Substitutions in an antibody Fv against an ABM domain-containing protein

The target is an ABM domain-containing protein, with this sequence: MLIQTRSMVIEKGHSDKVLERFNGPTPVVDMPGLIDFSVMVNKKSKEHEEVMVLIRWESEEAWKNWEKSDAHIQGHRNKRGQEKPAYLISTTVNMYEVQTVKTGTGTVQQ

The starting Fv, numbered sequentially along each chain, is: VH: QVQLVQSGAEVKKPGASVKVSCKASGYTSFEDWVNWVRQAPGQGLEWMGEIDLTVGLAYYDEKFQGRVTMTRDTSISTAYMELSRLRSDDTAVYYCARVLGDFLTYEPYWGQGTTVTVSS VL: DIQMTQSPSFLSASVGDRVTITCRASQSIGDRLAWYQQKPEKAPKRLIYKASNLVSGVPSRFSGSGSGTEFTLTISSLQPEDFATYYCQQLYGASITFGQGTKLEIK

Computed backbone of the complex, before any changes:
Amino acid sequence: MLIQTRSMVIEKGHSDKVLERFNGPTPVVDMPGLIDFSVMVNKKSKEHEEVMVLIRWESEEAWKNWEKSDAHIQGHRNKRGQEKPAYLISTTVNMYEVQTVKTGTGTVQQ
Amino acid sequence: QVQLVQSGAEVKKPGASVKVSCKASGYTSFEDWVNWVRQAPGQGLEWMGEIDLTVGLAYYDEKFQGRVTMTRDTSISTAYMELSRLRSDDTAVYYCARVLGDFLTYEPYWGQGTTVTVSS
Amino acid sequence: DIQMTQSPSFLSASVGDRVTITCRASQSIGDRLAWYQQKPEKAPKRLIYKASNLVSGVPSRFSGSGSGTEFTLTISSLQPEDFATYYCQQLYGASITFGQGTKLEIK
């Protein structure tokens, strides 16, 4: 199992603009071997906000198949010539090979 | 800041091959794409192709199909372009241009250029 | 490949002049066009992206317009540092292509 994280540091007050980009169709979620795709926000800092995308893959092969896919290549071509939004301060991408998974067995009571 | 440093000038005979390197320093992503563009003396810019640094998937312009090979070594942040069966009209300056791959931006950074001279 | 044709190929002008360079695409490319400046023995420098957007740090005397198949780069008042070769670049197709260039020289 492979996890990719994408941390985007955003100027204070602007994270909603980034979050809106994930409201539409997301071709990667249709790929074989994608487990889930999570978009998270952290507004705790006074100076900036963070949007984190977490993508869980069954295997490195599943992730590489996405990278080779027509949907990914067309996405790359469609972004050509675009410039970084002023409110995006930085982006950091990390890849993690998952070592241990523990599944919750507790029951939530209403 | 991203900095791209290309390998030094080369002189080749017709029929030989040349391999130009493009090393990045500073912030980079393994999801970046590297474009290769050449310019013959007194001529315009000619796009040769691009390579995805993640999986090494390359797309070549039809004019270079069969003579160009683009590769990368992510452990040393380096992309390569190899041109085979060189002709005198392959004499040019060869540029790499690295494009950051992410959801929100597409910003090119250019290398300094590599002069390749093909003479008989 | 999408062909990009620039006009004129060569232009002579004086400091302070207004200059317009045009670029025509062989098919519609929407707004997927950039303008580059290149000085001798230097890598190209991007001026304009998405047909009309000024790259950060580029002087406001540069402007771009157009969409579809017809595009223009305008320099409103030439400065000595603006004498260079200018290229349009389409980014719509699977292959990227450049115009043949416009050499701007001092009169």

Every structure and binding outcome here is a computational prediction, and none comes from an assay.

The first mutant changes the binder by VH G101I + VL Y92K, with no net effect on predicted binding. VH Gly101, in CDR-H3, only grazes target Arg6, while isoleucine there packs against target His76. VH Asp102 gains a hydrogen bond to target Thr91, but VH Tyr106 loses its own packing on His76, so the gains may be offset. VL position 92 makes no lasting contact as either tyrosine or lysine. The starting design remains the current lead.

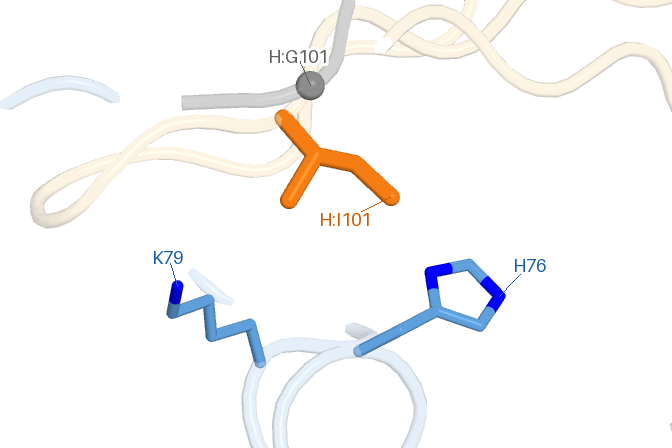
VH G101I with target His76 and Lys79, showing the old side chain in gray, the new one in orange and target residues in blue. In every panel, a dashed line is a polar contact in that particular model; some don't hold up in repeat predictions, and the text doesn't count them.

For the VH Y59E mutant, the computed verdict is an equivalent binder. This CDR-H2 tyrosine hardly reaches target Arg77, whereas glutamate forms a salt bridge with it, and VH Asp102 again bonds to target Thr91. The new charge pair may only repay the cost of stripping water from both partners. The substitution is not kept.

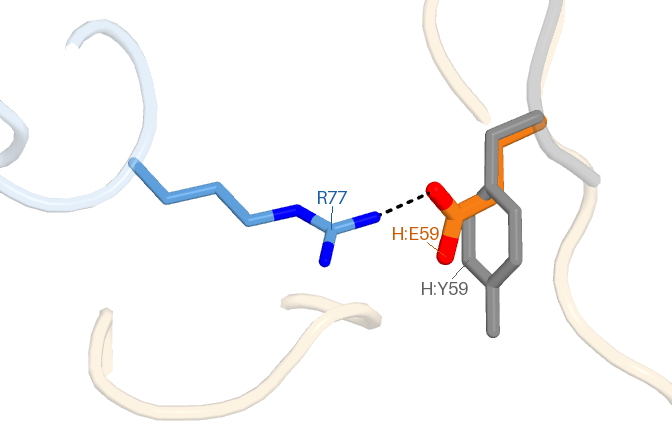
VH Y59E with target Arg77.

Under VH F103E, the interface is predicted to become neither stronger nor weaker. VH Phe103 in CDR-H3 rests against target Arg6, and the glutamate finds no stable partner despite that positive charge. VH Tyr59 gains packing on target Ile73, while VH Leu104 loses target Val18 and VL Tyr49 loses target Gly81. The contacts do not really explain why this costs so little. The current lead stays.

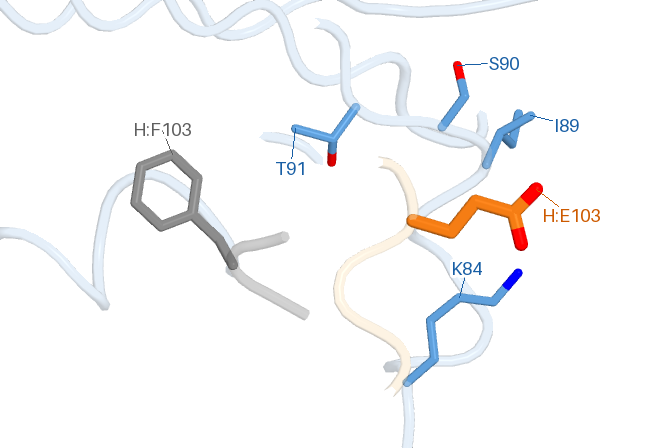
VH F103E with target Lys84, Ile89, Ser90 and Thr91, the old binder superimposed on the new pose.

With VH W33S, the binder is expected to hold the target less firmly. VH Trp33 in CDR-H1 both packs against target His76 and hydrogen bonds to it. With serine, the complex cannot be placed reliably, so there are no new contacts to read. Serine is probably too small to replace the broad indole surface beside the histidine, and tryptophan is retained.

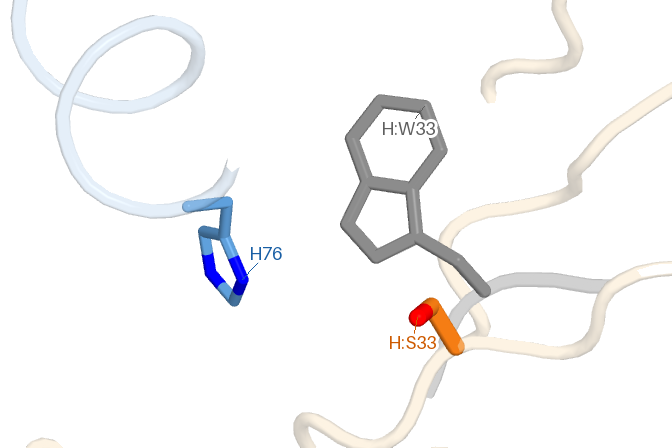
VH W33S with target His76.

Introducing VH E31R + VL A94L sharply decreases predicted affinity. VH Glu31 in CDR-H1 hydrogen bonds to target Gln4 and forms a salt bridge with target Arg6, although it also sits near the like charge of target Glu67. VL Ala94 in CDR-L3 bonds through its backbone to target Arg80. The mutant has no trustworthy pose. Arginine might repel Arg6, or leucine might crowd the loop around Arg80, but the pair cannot separate these explanations. Neither is carried forward.

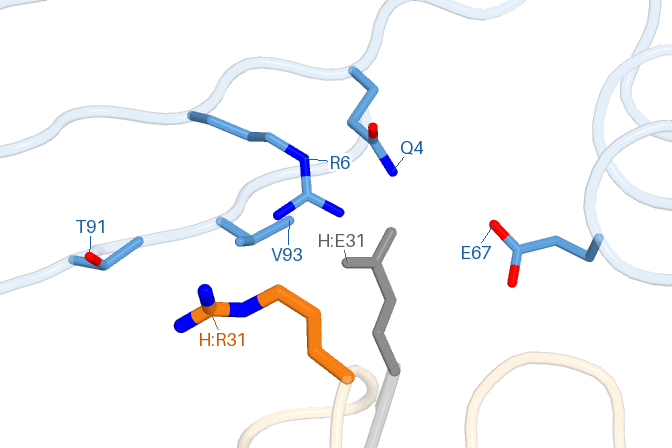
VH E31R with target Gln4, Arg6 and Glu67, the mutant superimposed on the earlier design's pose.

The binder is next changed by VL R32Y, and predicted binding is impaired. VL Arg32 in CDR-L1 hydrogen bonds to the backbone of target Arg77, Asn78 and Arg80, and lies against Asn78. A guanidinium group suits the carbonyls exposed where a helix ends, and tyrosine's lone hydroxyl presumably cannot do the same job. The mutant's binding mode is uncertain, and arginine stays.

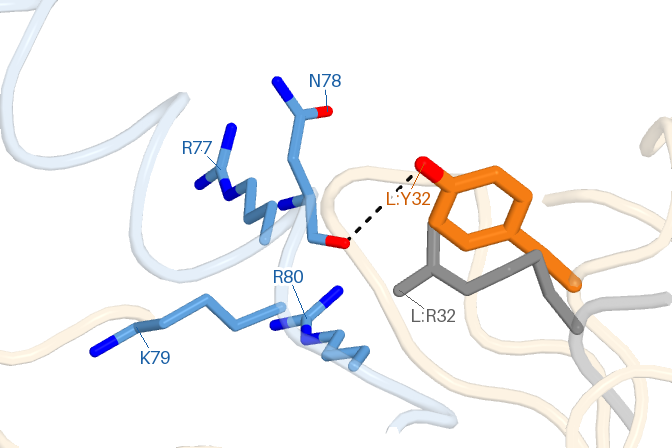
VL R32Y with target Arg77, Asn78, Lys79 and Arg80.

For VH Y106M + VL I96E, the predicted verdict is a severely impaired binder. VH Tyr106 in CDR-H3 lies against target His76 and Lys79, while VL Ile96 in CDR-L3 supports target Arg80. Glutamate might look like a good partner for that arginine, but no dependable pose emerges. Losing the aromatic ring, putting a charge at a packing site, or both could be responsible. The pair is dropped.

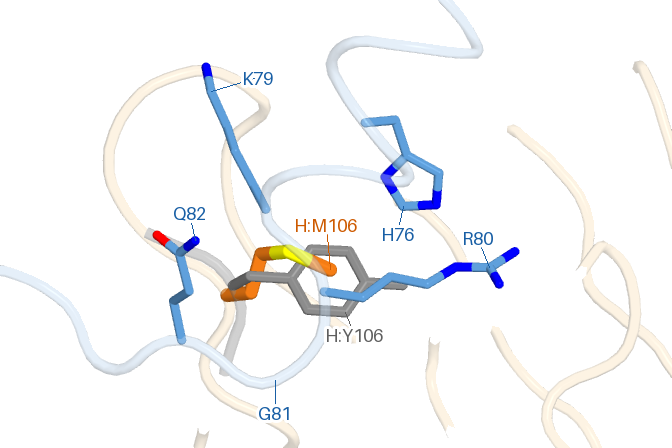
VH Y106M with target His76, Lys79, Arg80, Gly81 and Gln82.

Under VH E50N + VH Y106W, the modelled interface becomes much weaker. VH Glu50 in CDR-H2 hydrogen bonds to target His76 and forms a salt bridge with target Arg80. Neutral asparagine cannot keep that bridge, and tryptophan may be too bulky for the space VH Tyr106 fills. Without a reliable structure or either single mutant, the blame cannot be divided. The current lead is unchanged.

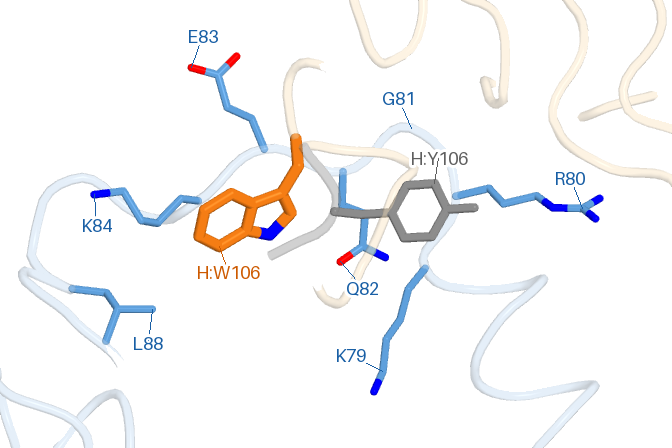
VH Y106W with target Lys79 through Lys84 and Leu88, the mutant superimposed on the earlier design's pose.

With VH D52N + VH T54L, the binder is predicted to hold the target about as firmly as before. In CDR-H2, VH Asp52 puts a negative charge close to target Glu67. Asparagine removes that charge but only brushes target Glu67 and His72. Leucine at VH 54 packs against target Trp63 and Glu67, as threonine does. Relieving the repulsion apparently is not enough in this combination, and neither substitution is kept.

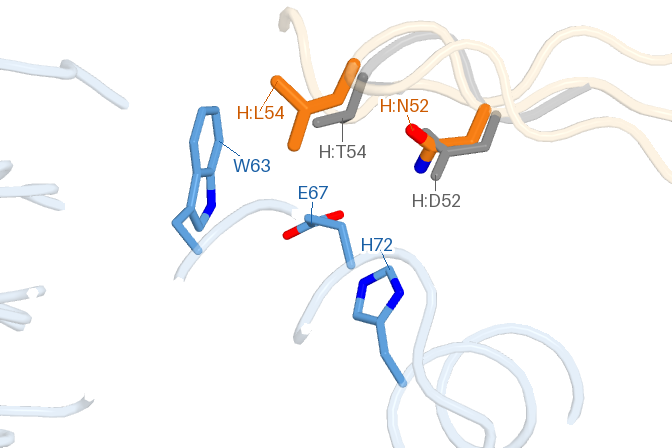
VH D52N + VH T54L with target Trp63, Glu67 and His72.

Introducing VH Y106D + VL R32S decreases computed affinity. It removes both the ring that lies on target His76 and Lys79 and the arginine that reaches the target backbone around Asn78. Both replacements are short and polar, and probably cannot span those gaps, although the pose is too uncertain to check. The starting design is still the current lead.

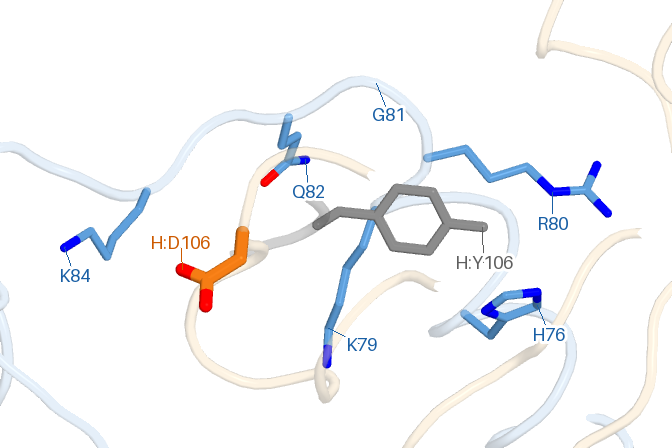
VH Y106D with target His76, Lys79 and Arg80, the mutant superimposed on the earlier design's pose.

Changing the binder by VH P108R enhances predicted binding. The CDR-H3 proline has no persistent contact, whereas arginine hydrogen bonds to the backbone of target Arg80 and Gln82 and forms a salt bridge with target Glu83. A long, positive donor seems well matched to this loop, and it replaces a residue with no contacts to lose. Packing also appears between VH Glu50 and target His76, VH Phe103 and target Ile55, and VH Glu107 and target Lys84. This mutant becomes the current lead.

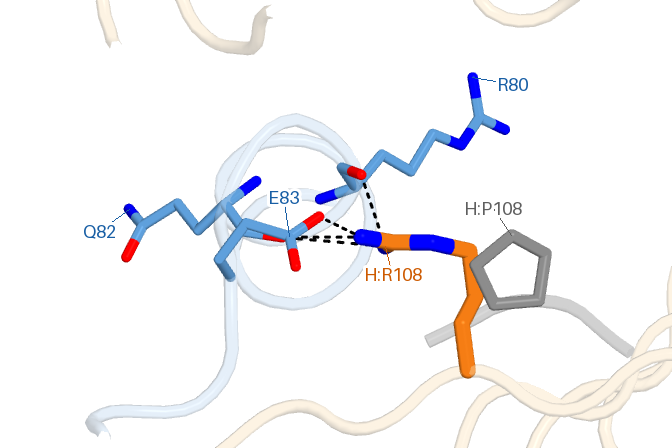
VH P108R with target Arg80, Gln82 and Glu83.

For VH F103R + VL I96L, the computed verdict is a far poorer binder. In the current lead, VH Phe103 sits among target Arg6, Phe22, Val28, Phe37 and Ile55. That mostly hydrophobic pocket already has a positive charge, so it is probably a poor home for arginine. However, leucine also reshapes the VL side chain supporting target Arg80, and there is no credible pose to show which matters. Both are discarded.

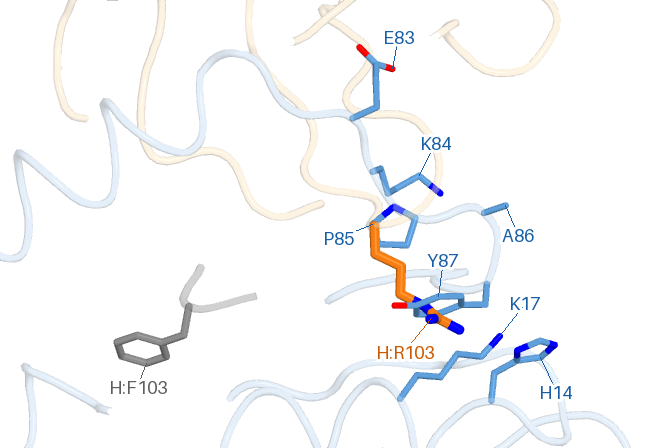
VH F103R with target His14, Lys17 and Glu83 through Tyr87, the mutant superimposed on the earlier design's pose.

Under VH F103Y, the predicted strength of the interface stays about the same. Tyrosine keeps the packing on target Arg6, Phe22 and Phe37 but loses Val28 and Ile55, while framework residue VL Arg46 gains a hydrogen bond to the backbone of target Gly81. The pocket seems to accept another aromatic ring without rewarding its hydroxyl. Phenylalanine stays.

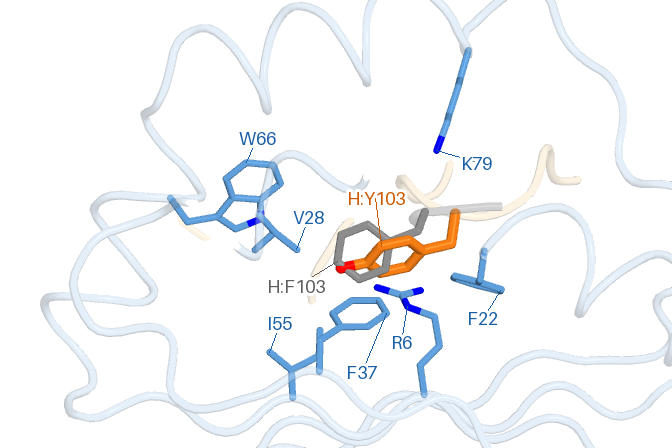
VH F103Y with target Arg6, Phe22, Val28, Phe37 and Ile55.

With VH W33E, the binder is expected to hold the target far less firmly. The tryptophan packs against target His76 in the current lead, and the glutamate mutant has no well-defined pose. Together with the serine result, this suggests that the position needs a large ring surface that a polar group cannot replace. The substitution is rejected.

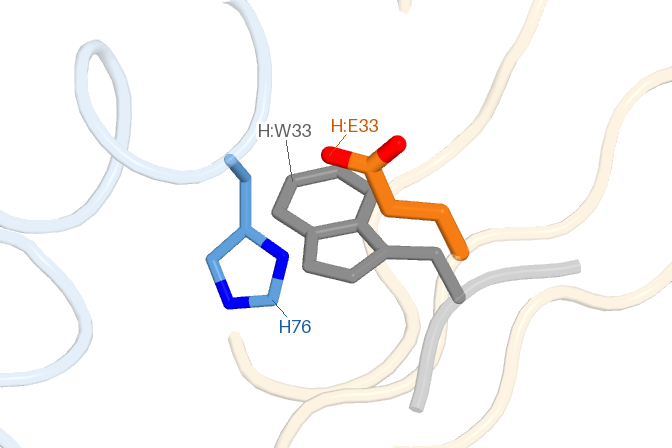
VH W33E with target His76.

Introducing VH T105H + VL I96R greatly lowers predicted affinity. The binder adopts a different pose, with VH His105 against target Glu83, whereas the threonine lies against target Leu88. At VL 96, packing on target Arg80 gives way to a positive charge beside it. Repulsion is a plausible cause, though the histidine may contribute. The current lead still carries only VH P108R.

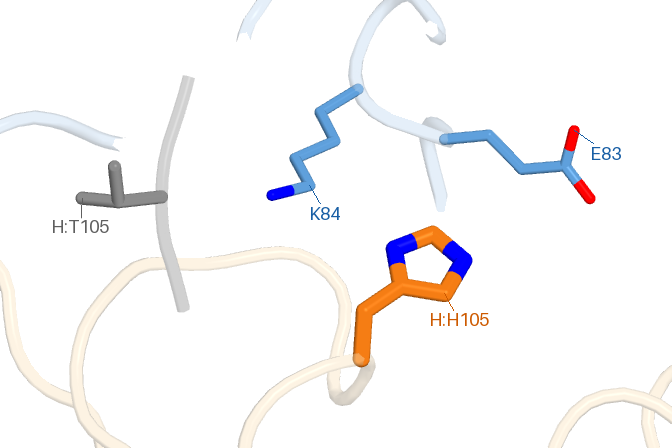
VH T105H with target Glu83 and Lys84, the old binder superimposed on the new pose.

The binder is changed by VH E31R + VH D52L, and what follows is a large enhancement of predicted binding. In the current lead, both acidic residues sit near target Glu67. VH Arg31 now forms a salt bridge with it and packs against target Arg6 and Trp63, at the price of the old bonds to target Gln4 and Arg6 and a like charge near Arg6. VH Leu52 packs against target Glu67 and His72. Elsewhere, VH Trp33 gains target Ile73 and VL Arg46 engages target Gly81, while VH Phe103 loses target Ile55.

Replacing repulsion around Glu67 with attraction and packing is a reasonable explanation. Yet VH E31R fares very badly alongside VL A94L, so arginine is no guarantee, and neither substitution is isolated here. Both join the current lead.

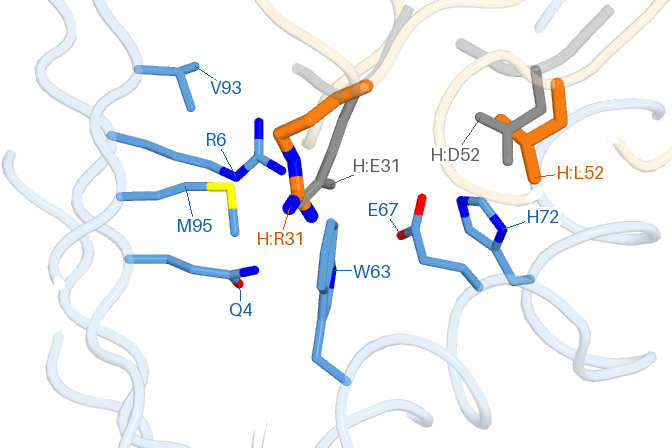
VH E31R + VH D52L with target Gln4, Arg6, Trp63, Glu67 and His72.

For VH R31E + VH G101E, the predicted verdict is an improved binder. The restored VH Glu31 gives up arginine's salt bridge and again sits near target Glu67, but it now packs against target His72 and hydrogen bonds to it. VH Gly101 has no stable contact, while glutamate there hydrogen bonds to target His76. VH Ser29 gains packing on target Val93, and VH Phe30 and Asp102 on target Thr91. In exchange, VH Glu50 loses its packing on His76, VH Tyr106 its hydrogen bond to His76, and VH Leu52 its contact with His72.

The gain cannot be assigned to either substitution alone. It does show that VH Arg31 is dispensable in this background, which suggests that VH Leu52 matters to the previous gain. This mutant becomes the current lead.

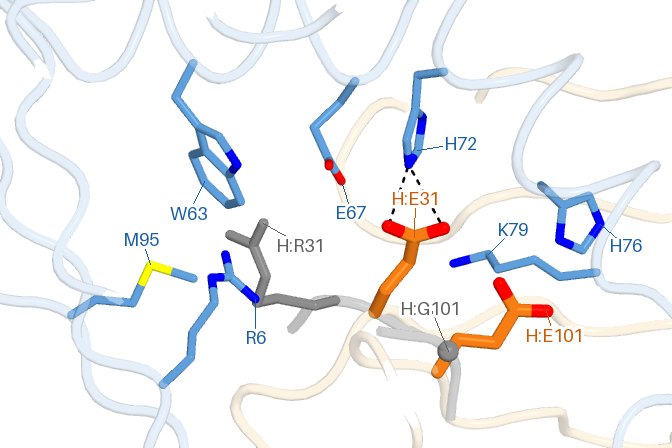
VH R31E + VH G101E with target Arg6, Glu67, His72 and His76.

That lead is the best design overall and is predicted to bind far better than the start. It carries VH D52L + VH G101E + VH P108R, with VH 31 back to glutamate and VL unchanged.

Its sequence is: VH: QVQLVQSGAEVKKPGASVKVSCKASGYTSFEDWVNWVRQAPGQGLEWMGEILLTVGLAYYDEKFQGRVTMTRDTSISTAYMELSRLRSDDTAVYYCARVLEDFLTYERYWGQGTTVTVSS VL: DIQMTQSPSFLSASVGDRVTITCRASQSIGDRLAWYQQKPEKAPKRLIYKASNLVSGVPSRFSGSGSGTEFTLTISSLQPEDFATYYCQQLYGASITFGQGTKLEIK

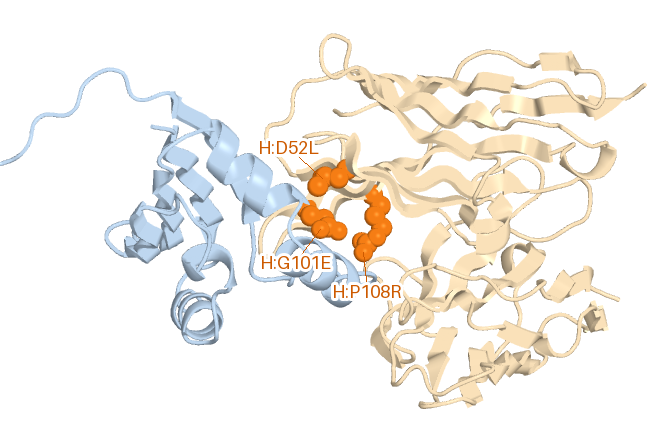
The whole final complex, with the target in pale blue, the binder in pale orange and side chains that differ from the start as orange spheres.

The predictions favor a binder built around the target stretch from His76 to Glu83. The clearest evidence comes from single substitutions: tryptophan at VH 33 against target His76, arginine at VL 32 for the backbone at the helix end, and arginine at VH 108 for the following loop and target Glu83. They also favor keeping the acid at VH 50 and isoleucine at VL 96 around target Arg80, and tyrosine at VH 106 against target Lys79, although these positions are only changed in pairs.

Beyond that stretch, the favored design puts an aromatic ring at VH 103 against target Phe22 and Phe37, with tyrosine about as good as phenylalanine, though glutamate is tolerated in the starting design, where the ring does not engage that pocket. It also has a nonpolar leucine at VH 52 beside target Glu67 and a hydrogen-bonding glutamate at VH 101 for target His76, both supported by paired substitutions. The charge preferred at VH 31 remains unresolved.

The predictions argue against serine or glutamate at VH 33, against giving up VL Arg32 and, less directly, against either charge at VL 96 or arginine at VH 103. A new salt bridge alone, like the one from VH 59, need not improve predicted binding.